# Side-chain replacements in a nanobody against ErpA

The target is the bacterial iron-sulfur cluster insertion protein ErpA: MITLTDKAAVKVKQLLESENATELALRVAVRPGGCSGYSYEMFFDGEFAADDLVQTFGDVKVVVDPASLQLLEGANLDYNDGLQDAGFKITNPNASRSCGCGQSFS

The starting nanobody, numbered sequentially like the target, is: EVQLVESGGGVVQPGRSLRLSCAASGFYISLYFMHWVRQAPGKGLEWIGNINSDGNTDYNPSLKSLVTISRDDSTNTLYLQMNSLRAEDTAIYYCARQNFFTQEFDYWGKGTLVTVSS

This is the structural model for those sequences.
């Protein structure tokens, strides 16, 4: 199971509504790659496999494939609208260390 | 289709002010963190500042007293006000959208050239 904070759910709903795409879900995936071995991928997706985990948070759906779920169990997805730390943030108890690879300049 | 188009650049004398515009289409700028970045000739990219979805701004400390970022949600347009322009402010000025999943800049304008010259 993953969790989605209220702030994150509100933001996802706003974005989907702004694109008239409320039928889509937020897909959260973990892919091999990056400097530490795994990277997160998030995007809006309307194609679900029969074995995908679909969770509902208010009016939004989050979808995770079974392989990614093994690496995302207990993860929390939050959204930060603060300066410098803006965006969706994943806190994942399965991750022992985060890599700073791919930082934007500031 | 997401597009960002900067305008308002040109030749301006030192000490003058200039306001740049960034017209956005394909998304609402009020939902994203929007940034201004510049590149002086022969230099790397220099971050100027941003405006968040709440309208709060943050700036490069070296430029903070010279610039102001604002937006007009009704026209979906981002602005950069620059005051007391100096020759070192000569650069191509870009607006950019921050991806809220990766926090990297996913769309950039083509830039508008500002030349500060007597």
């Amino acid at each position: 199971m993953i969790t989605l904070t209220d702030k994150a759910a509100v933001k996802v709903k706003q974005l989907l509504e702004s694109e008239n795409a409320t039928e889509l879900a937020l897909r959260v995936a973990v892919r091999p790659g990056g400097c530490s071995g795994y990277s997160y991928e998030m995007f809006f997706d309307g194609e679900f496999a029969a074995d995908d985990l679909v969770q509902t948070f208010g009016d939004v759906k989050v979808v995770v494939d079974p392989a990614s779920l093994q690496l995302l169990e207990g993860a929390n997805l939050d959204y930060n609208d603060g300066l410098q730390d803006a965006g969706f943030k994943i806190t994942n108890p399965n991750a022992s260390r985060s890599c700073g690879c791919g930082q934007s300049f500031s | 289709e997401v597009q960002l188009v900067e305008s308002g650049g040109g030749v301006v004398q030192p000490g003058r002010s200039l306001r740049l515009s960034c017209a956005a289409s394909g998304f609402y700028i009020s939902l994203y963190f929007m940034h201004w970045v510049r590149q002086a000739p022969g230099k790397g990219l220099e971050w100027i500042g941003n405006i968040n979805s709440d309208g709060n701004t943050d700036y490069n400390p070296s430029l903070k007293s010279l610039v102001t970022i604002s937006r007009d949600d009704s026209t979906n347009t981002l602005y950069l006000q620059m005051n007391s322009l100096r020759a070192e402010d000569t650069a191509i000025y870009y607006c950019a959208r921050q991806n809220f999943f990766t926090q990297e800049f996913d769309y950039w304008g083509k830039g508008t050239l500002v030349t500060v010259s007597s």

All structures and binding outcomes described here are predicted rather than measured.

## Tyr32Lys + Asp54Phe

The Tyr32Lys + Asp54Phe variant is predicted to lose much of its affinity. In the parent sequence, Tyr32 of CDR1 rests against the target's helical Leu15, while Asp54 of CDR2 lies near the like charge of target Asp81. Lysine brings a charge to a nonpolar contact, and phenylalanine trades a charge for bulk. No reliable complex emerges to show which matters, and neither replacement is kept.

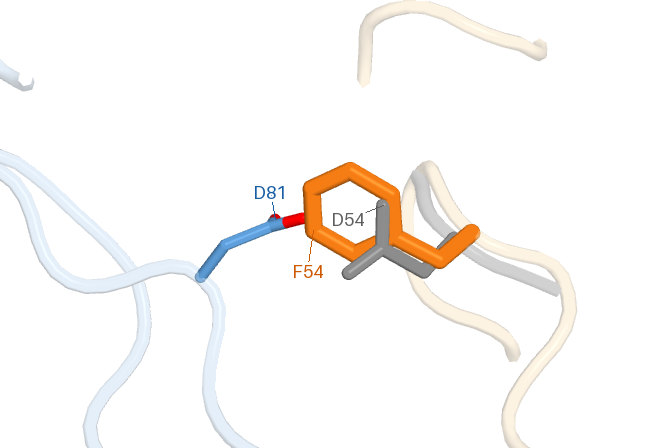
Asp54Phe near target Asp81, overlaid on the parent's pose, with the old side chain gray, the new one orange and target residues blue. The close-ups each come from a single predicted structure, whose polar contacts are dashed; some don't hold up in repeat predictions, and the text doesn't count them.

## Thr57Leu + Phe101Val

With Thr57Leu + Phe101Val, computed affinity worsens sharply. Thr57 of CDR2 only grazes target Leu83, whereas Phe101 of CDR3 sits among target Leu26, Met42, Phe44 and Phe88. Valine is probably too short to fill this hydrophobic pocket, although the variant cannot be placed with confidence and the two effects are not separated. The parent sequence stands.

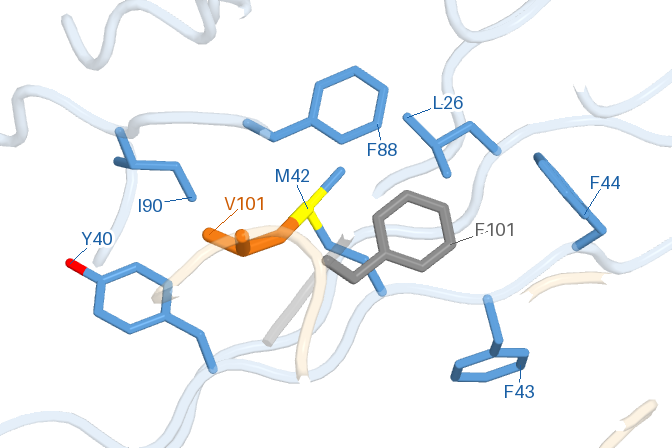
Phe101Val among target Leu26, Met42, Phe44 and Phe88.

## Asp58Ala + Phe100Leu

According to the model, Asp58Ala + Phe100Leu likely enhances binding greatly. In CDR3, Leu100 preserves the phenylalanine's contacts with target Leu15 and Phe88, including the main-chain hydrogen bond to Phe88, and also reaches target Tyr79. Its neighbor Phe101 gains a backbone hydrogen bond to the target's Gln103.

In CDR2, Ala58 touches target Leu83 as the aspartate did, but without holding a charge against a hydrocarbon side chain. A better fit at 100, the lost charge at 58, or both could explain the gain. Both replacements enter the parent sequence.

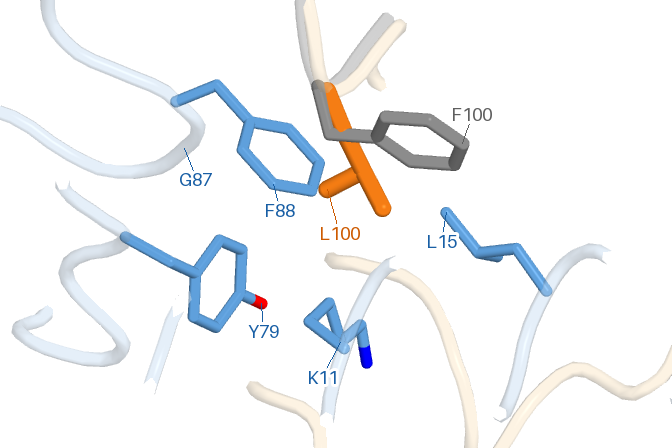
Phe100Leu with target Leu15, Tyr79 and Phe88.

## Gln103Gly

The model suggests that Gln103Gly has little effect on recognition of the target. The binder's Gln103, in CDR3, hydrogen-bonds to the backbone of target Ala86 and Phe88. Glycine gives up these bonds, while binder Asn56 picks up a contact with target Leu83. The bonds may be worth little on balance, as is common when water can satisfy the same groups. The parent sequence keeps its glutamine.

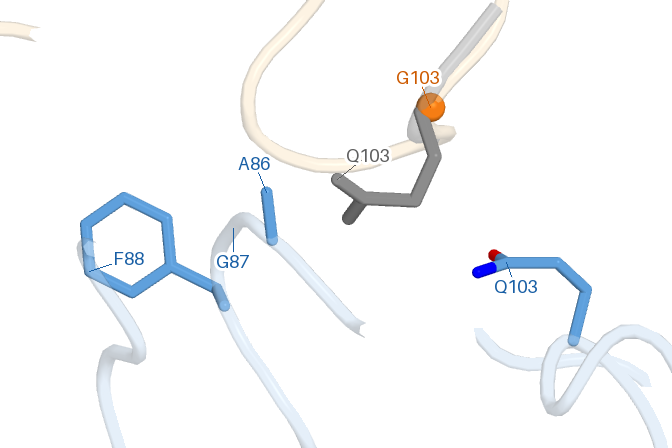
Binder Gln103Gly with target Ala86, Gly87, Phe88 and the target's own Gln103.

## Phe101Tyr

The Phe101Tyr variant suffers a large loss of predicted affinity. Only a hydroxyl is added to the ring that nestles against target Leu26, Met42, Phe44 and Phe88, yet the model no longer settles on a binding mode. The likely reason is that this nonpolar pocket offers the hydroxyl too little room or no partner to replace water. Phe101 stays.

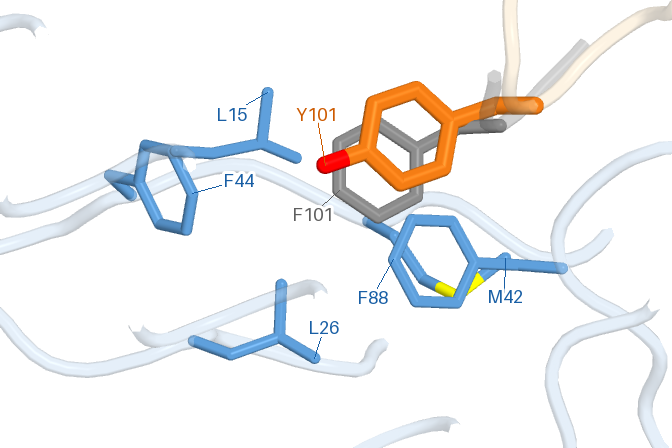
Phe101Tyr with target Leu15, Leu26, Met42, Phe44 and Phe88.

## Phe33Tyr

With Phe33Tyr, modelled affinity worsens. Phe33 of CDR1 lies against Asp81 and Ala86 in a target loop. Tyrosine keeps these contacts, adds one with target Gly82, and hydrogen-bonds to the backbone of target Asn80, Asp81 and Gly82. The richer contacts do not explain the decline, though stripping water from these polar groups may cost more than the bonds return. The replacement is dropped.

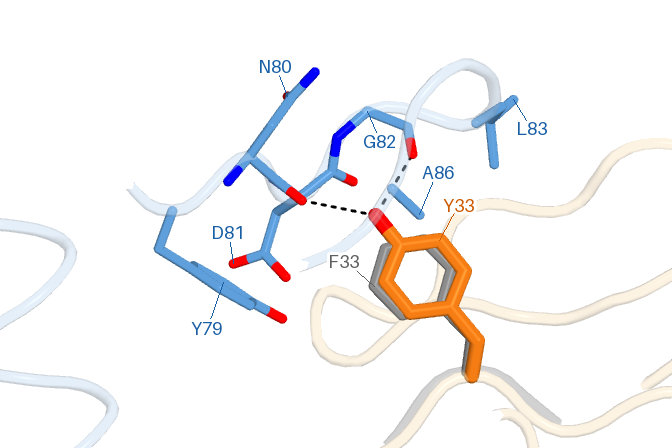
Phe33Tyr beside target Asn80, Asp81, Gly82 and Ala86.

## Asp54Lys

By the model's account, Asp54Lys likely diminishes binding. The replacement removes a negative charge near target Asp81, and the lysine lies against that residue and makes a backbone hydrogen bond to it. No salt bridge appears, however. Neither these contacts nor simple charge matching accounts for the loss, and Asp54 remains.

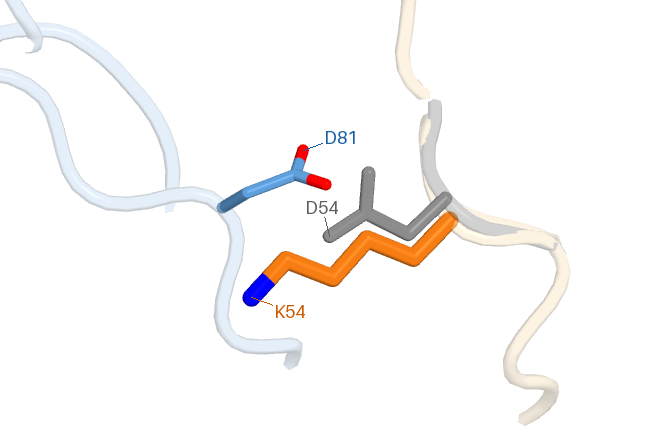
Asp54Lys next to target Asp81.

## Asn56Asp + Glu104Leu

The model suggests that Asn56Asp + Glu104Leu leaves recognition about the same. Neither original residue touches the target consistently. Asp56 in CDR2 now meets target Leu83, while Leu104 in CDR3 still has no lasting contact. Both positions appear peripheral, and the parent sequence is unchanged.

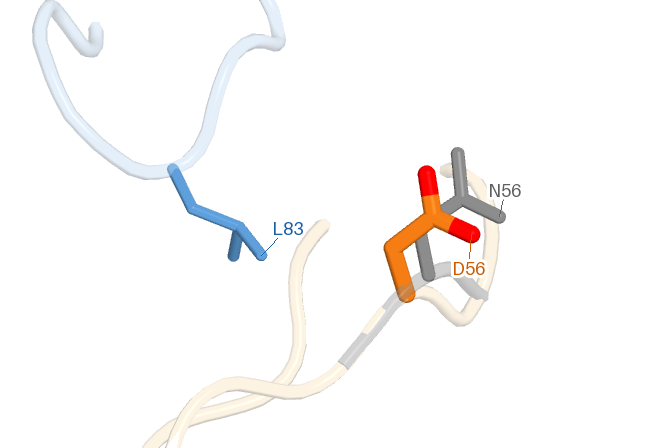
Asn56Asp near target Leu83.

## Asn56Thr + Leu100Asp

The Asn56Thr + Leu100Asp variant is expected to lose affinity heavily. It yields no dependable complex, but in the parent sequence Leu100 lies among target Leu15, Tyr79 and Phe88, where a carboxylate would be costly to bury. Since binder Asn56 has no stable contact to lose, Leu100Asp is the likelier cause, though it is not tested alone. Neither replacement is kept.

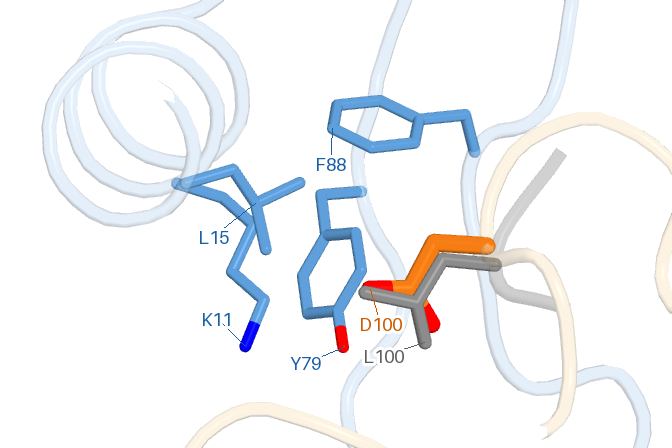
Leu100Asp with target Lys11, Leu15, Tyr79 and Phe88.

## Ser53Phe + Gln98Arg

With Ser53Phe + Gln98Arg, predicted affinity falls steeply. Ser53 of CDR2 hydrogen-bonds to target Asp81, and Gln98 of CDR3 just brushes target Ala86. Phenylalanine removes the serine hydroxyl and demands more space, while arginine adds length and charge. Either could disturb the fit against the target loop, but the variant's placement is too uncertain to tell. Both are discarded.

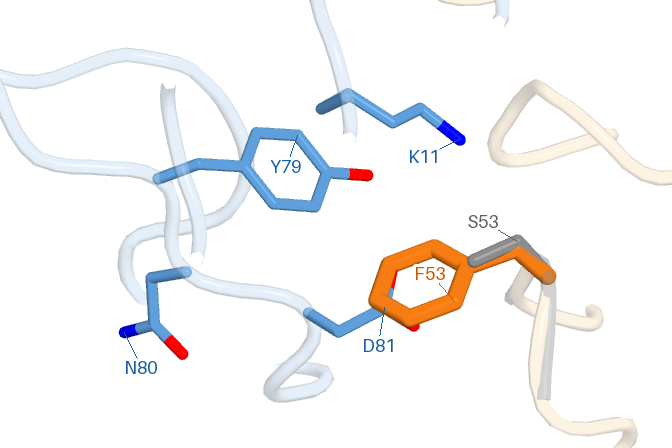
Ser53Phe, overlaid on the parent's pose, with target Lys11, Tyr79, Asn80 and Asp81.

## Asn50Ile

The model indicates that Asn50Ile likely enhances binding. Asn50 of CDR2 hardly reaches target Leu83, whereas isoleucine settles against it. The binder's Gln103 loses its hydrogen bond to the backbone of target Ala86, so covering the leucine with a nonpolar side chain appears to outweigh that bond. Ile50 joins the parent sequence.

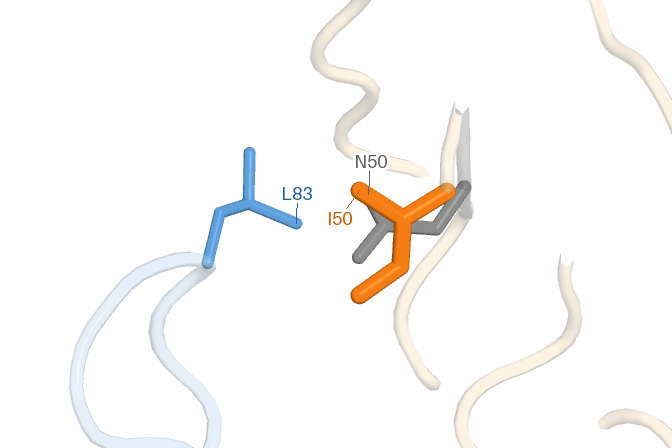
Asn50Ile beside target Leu83.

## Leu31Lys + Ser53Gln

The model suggests that Leu31Lys + Ser53Gln severely hinders recognition. Leu31 of CDR1 lies along Gln14 and Leu15 of the target helix and makes a backbone hydrogen bond to target Lys11. A lysine here could repel Lys11 and weaken the nonpolar contact, while glutamine may be too long to reproduce the bond from Ser53 to target Asp81. With no trustworthy structure for the variant, both explanations stay open. The parent sequence is retained.

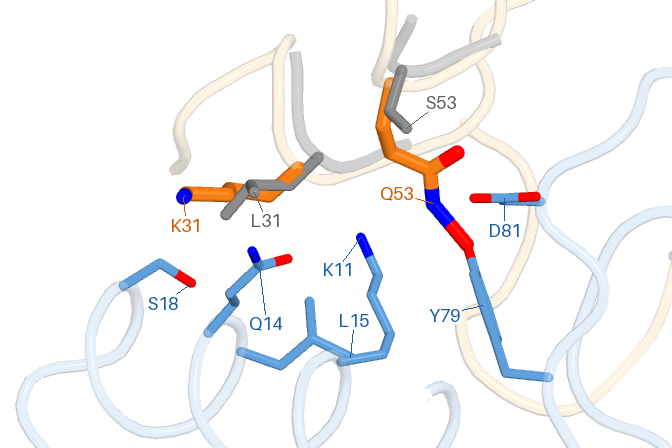
Leu31Lys + Ser53Gln with target Lys11, Gln14, Leu15 and Asp81.

## Ile50Pro + Gln98Met

The Ile50Pro + Gln98Met variant gains predicted affinity. Proline maintains the contact with target Leu83, and methionine lies against target Ala86, which glutamine only skimmed. Some earlier contacts also return: binder Phe33 with target Gly82, binder Leu100 with target Tyr79, and binder Phe101 with target Phe44. This suggests a snugger, more nonpolar interface, although neither replacement can be credited alone. Both are carried forward.

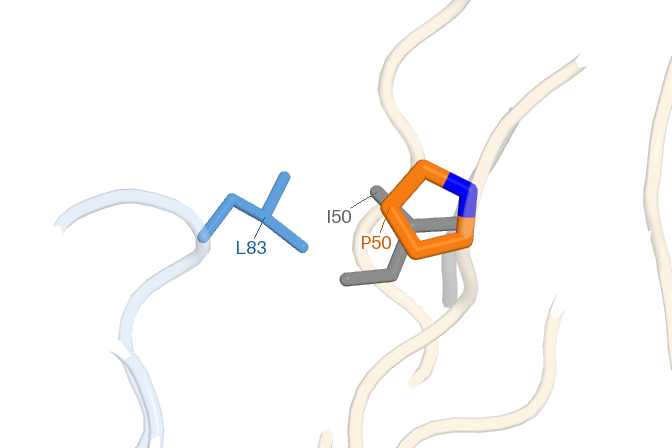
Ile50Pro beside target Leu83.

## Phe33Asn + Gln103Gly

With Phe33Asn + Gln103Gly, computed affinity worsens greatly. Asn33 hydrogen-bonds to the backbone of target Gly82 and Leu83 but gives up the ring's packing against target Asp81, Gly82 and Ala86. Gly103 loses the bond to the backbone of target Phe88. Because Gln103Gly alone was roughly neutral in an earlier parent sequence, the missing ring is the probable cause. The variant is set aside.

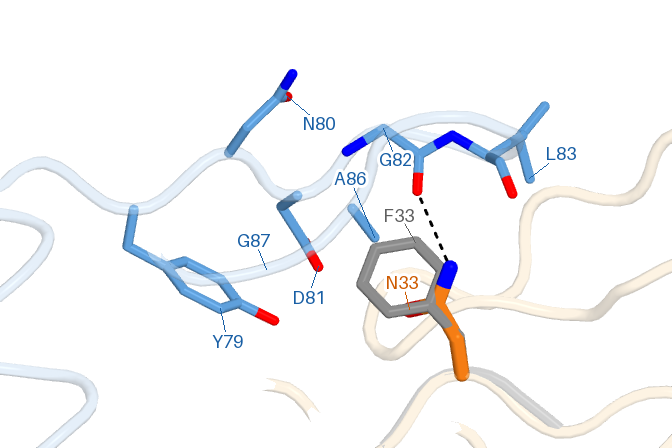
Phe33Asn with target Asp81, Gly82, Leu83 and Ala86.

## Tyr28Thr + Asn56Leu

According to the model, Tyr28Thr + Asn56Leu likely has little effect on binding. In CDR1, threonine retains only a trace of the tyrosine's contact with target Ser18, while Leu56 firms up a marginal contact with target Leu83. Both changes may be minor, or they may cancel. The parent sequence stays as it is.

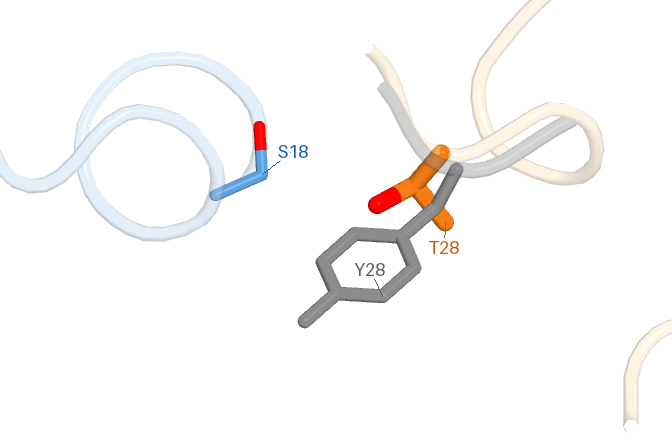
Tyr28Thr near target Ser18.

## Phe33Glu + Leu100Ile

The model suggests that Phe33Glu + Leu100Ile strongly hinders recognition. Glu33 exchanges the ring's packing for a hydrogen bond to the backbone of target Gln84. Ile100 still touches target Leu15, Tyr79 and Phe88 but lacks the main-chain bond to Phe88.

Elsewhere, binder Met98 leaves target Ala86 and binder Gln103 loses its bond to target Phe88. Binder Trp47 and Pro50 now meet target Gln84, and binder Phe101 reaches target Phe43. The nanobody seems to shift, perhaps because of the new charge near target Asp81 or the β-branch at position 100. Neither replacement is kept.

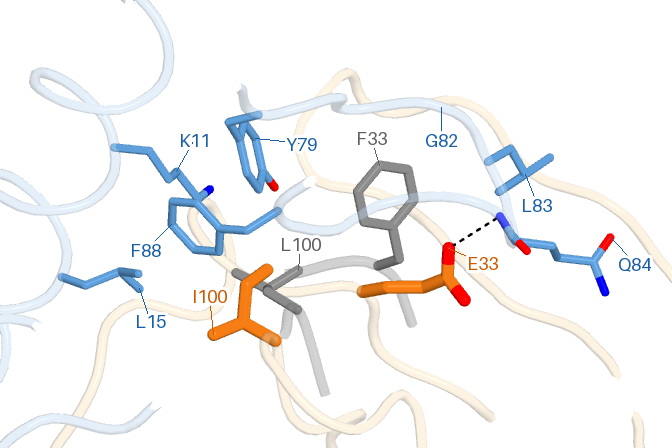
Phe33Glu + Leu100Ile with target Leu15, Tyr79, Gly82, Gln84 and Phe88.

## The resulting sequence

The best design of the series carries Asn50Pro + Asp58Ala + Gln98Met + Phe100Leu. It is predicted to bind far better than the starting nanobody, through a confidently modelled interface.

Its sequence is: EVQLVESGGGVVQPGRSLRLSCAASGFYISLYFMHWVRQAPGKGLEWIGPINSDGNTAYNPSLKSLVTISRDDSTNTLYLQMNSLRAEDTAIYYCARMNLFTQEFDYWGKGTLVTVSS

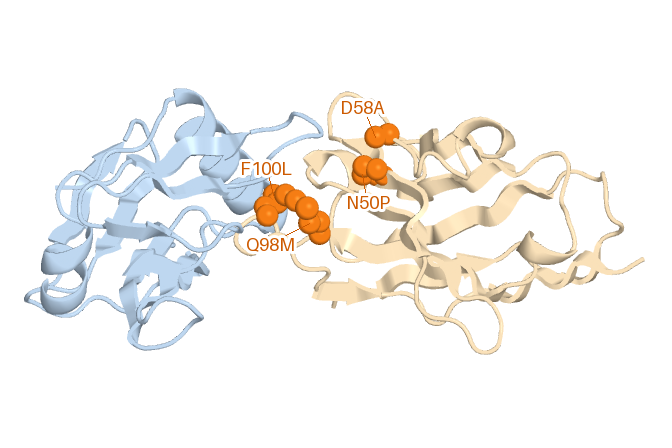
The final complex, with ErpA pale blue, the nanobody pale orange and the side chains that differ from the start as orange spheres.

## What ErpA asks of a binder

The predictions favor a hydrophobic CDR3. Phenylalanine at 101 occupies the pocket of target Leu26, Met42, Phe44 and Phe88, where even tyrosine fares badly. Leucine at 100 meets target Leu15, Tyr79 and Phe88 while pairing its backbone with that of Phe88. Variants with charge or β-branching in this pair of positions do poorly, though each also carries a second replacement.

Against the target loop from Asp81 to Ala86, the predictions again favor nonpolar surfaces: phenylalanine at binder position 33, and isoleucine or proline at 50 facing target Leu83. Alanine at 58 and methionine at 98 fit this pattern, although they, like Pro50 and Leu100, arrive in paired replacements. Polar side chains at 33 are disfavored even when they add hydrogen bonds.

The favored design also retains Asn52 and Ser53, which hydrogen-bond to target Asp81, and Leu31 and Tyr32, which cover target Leu15. Paired replacements that enlarge residue 53 or put lysine at 31 or 32 are predicted to weaken binding greatly, and reversing the charge of Asp54 is also unfavorable. Binder positions 28, 56, 103 and 104 appear the most tolerant of change.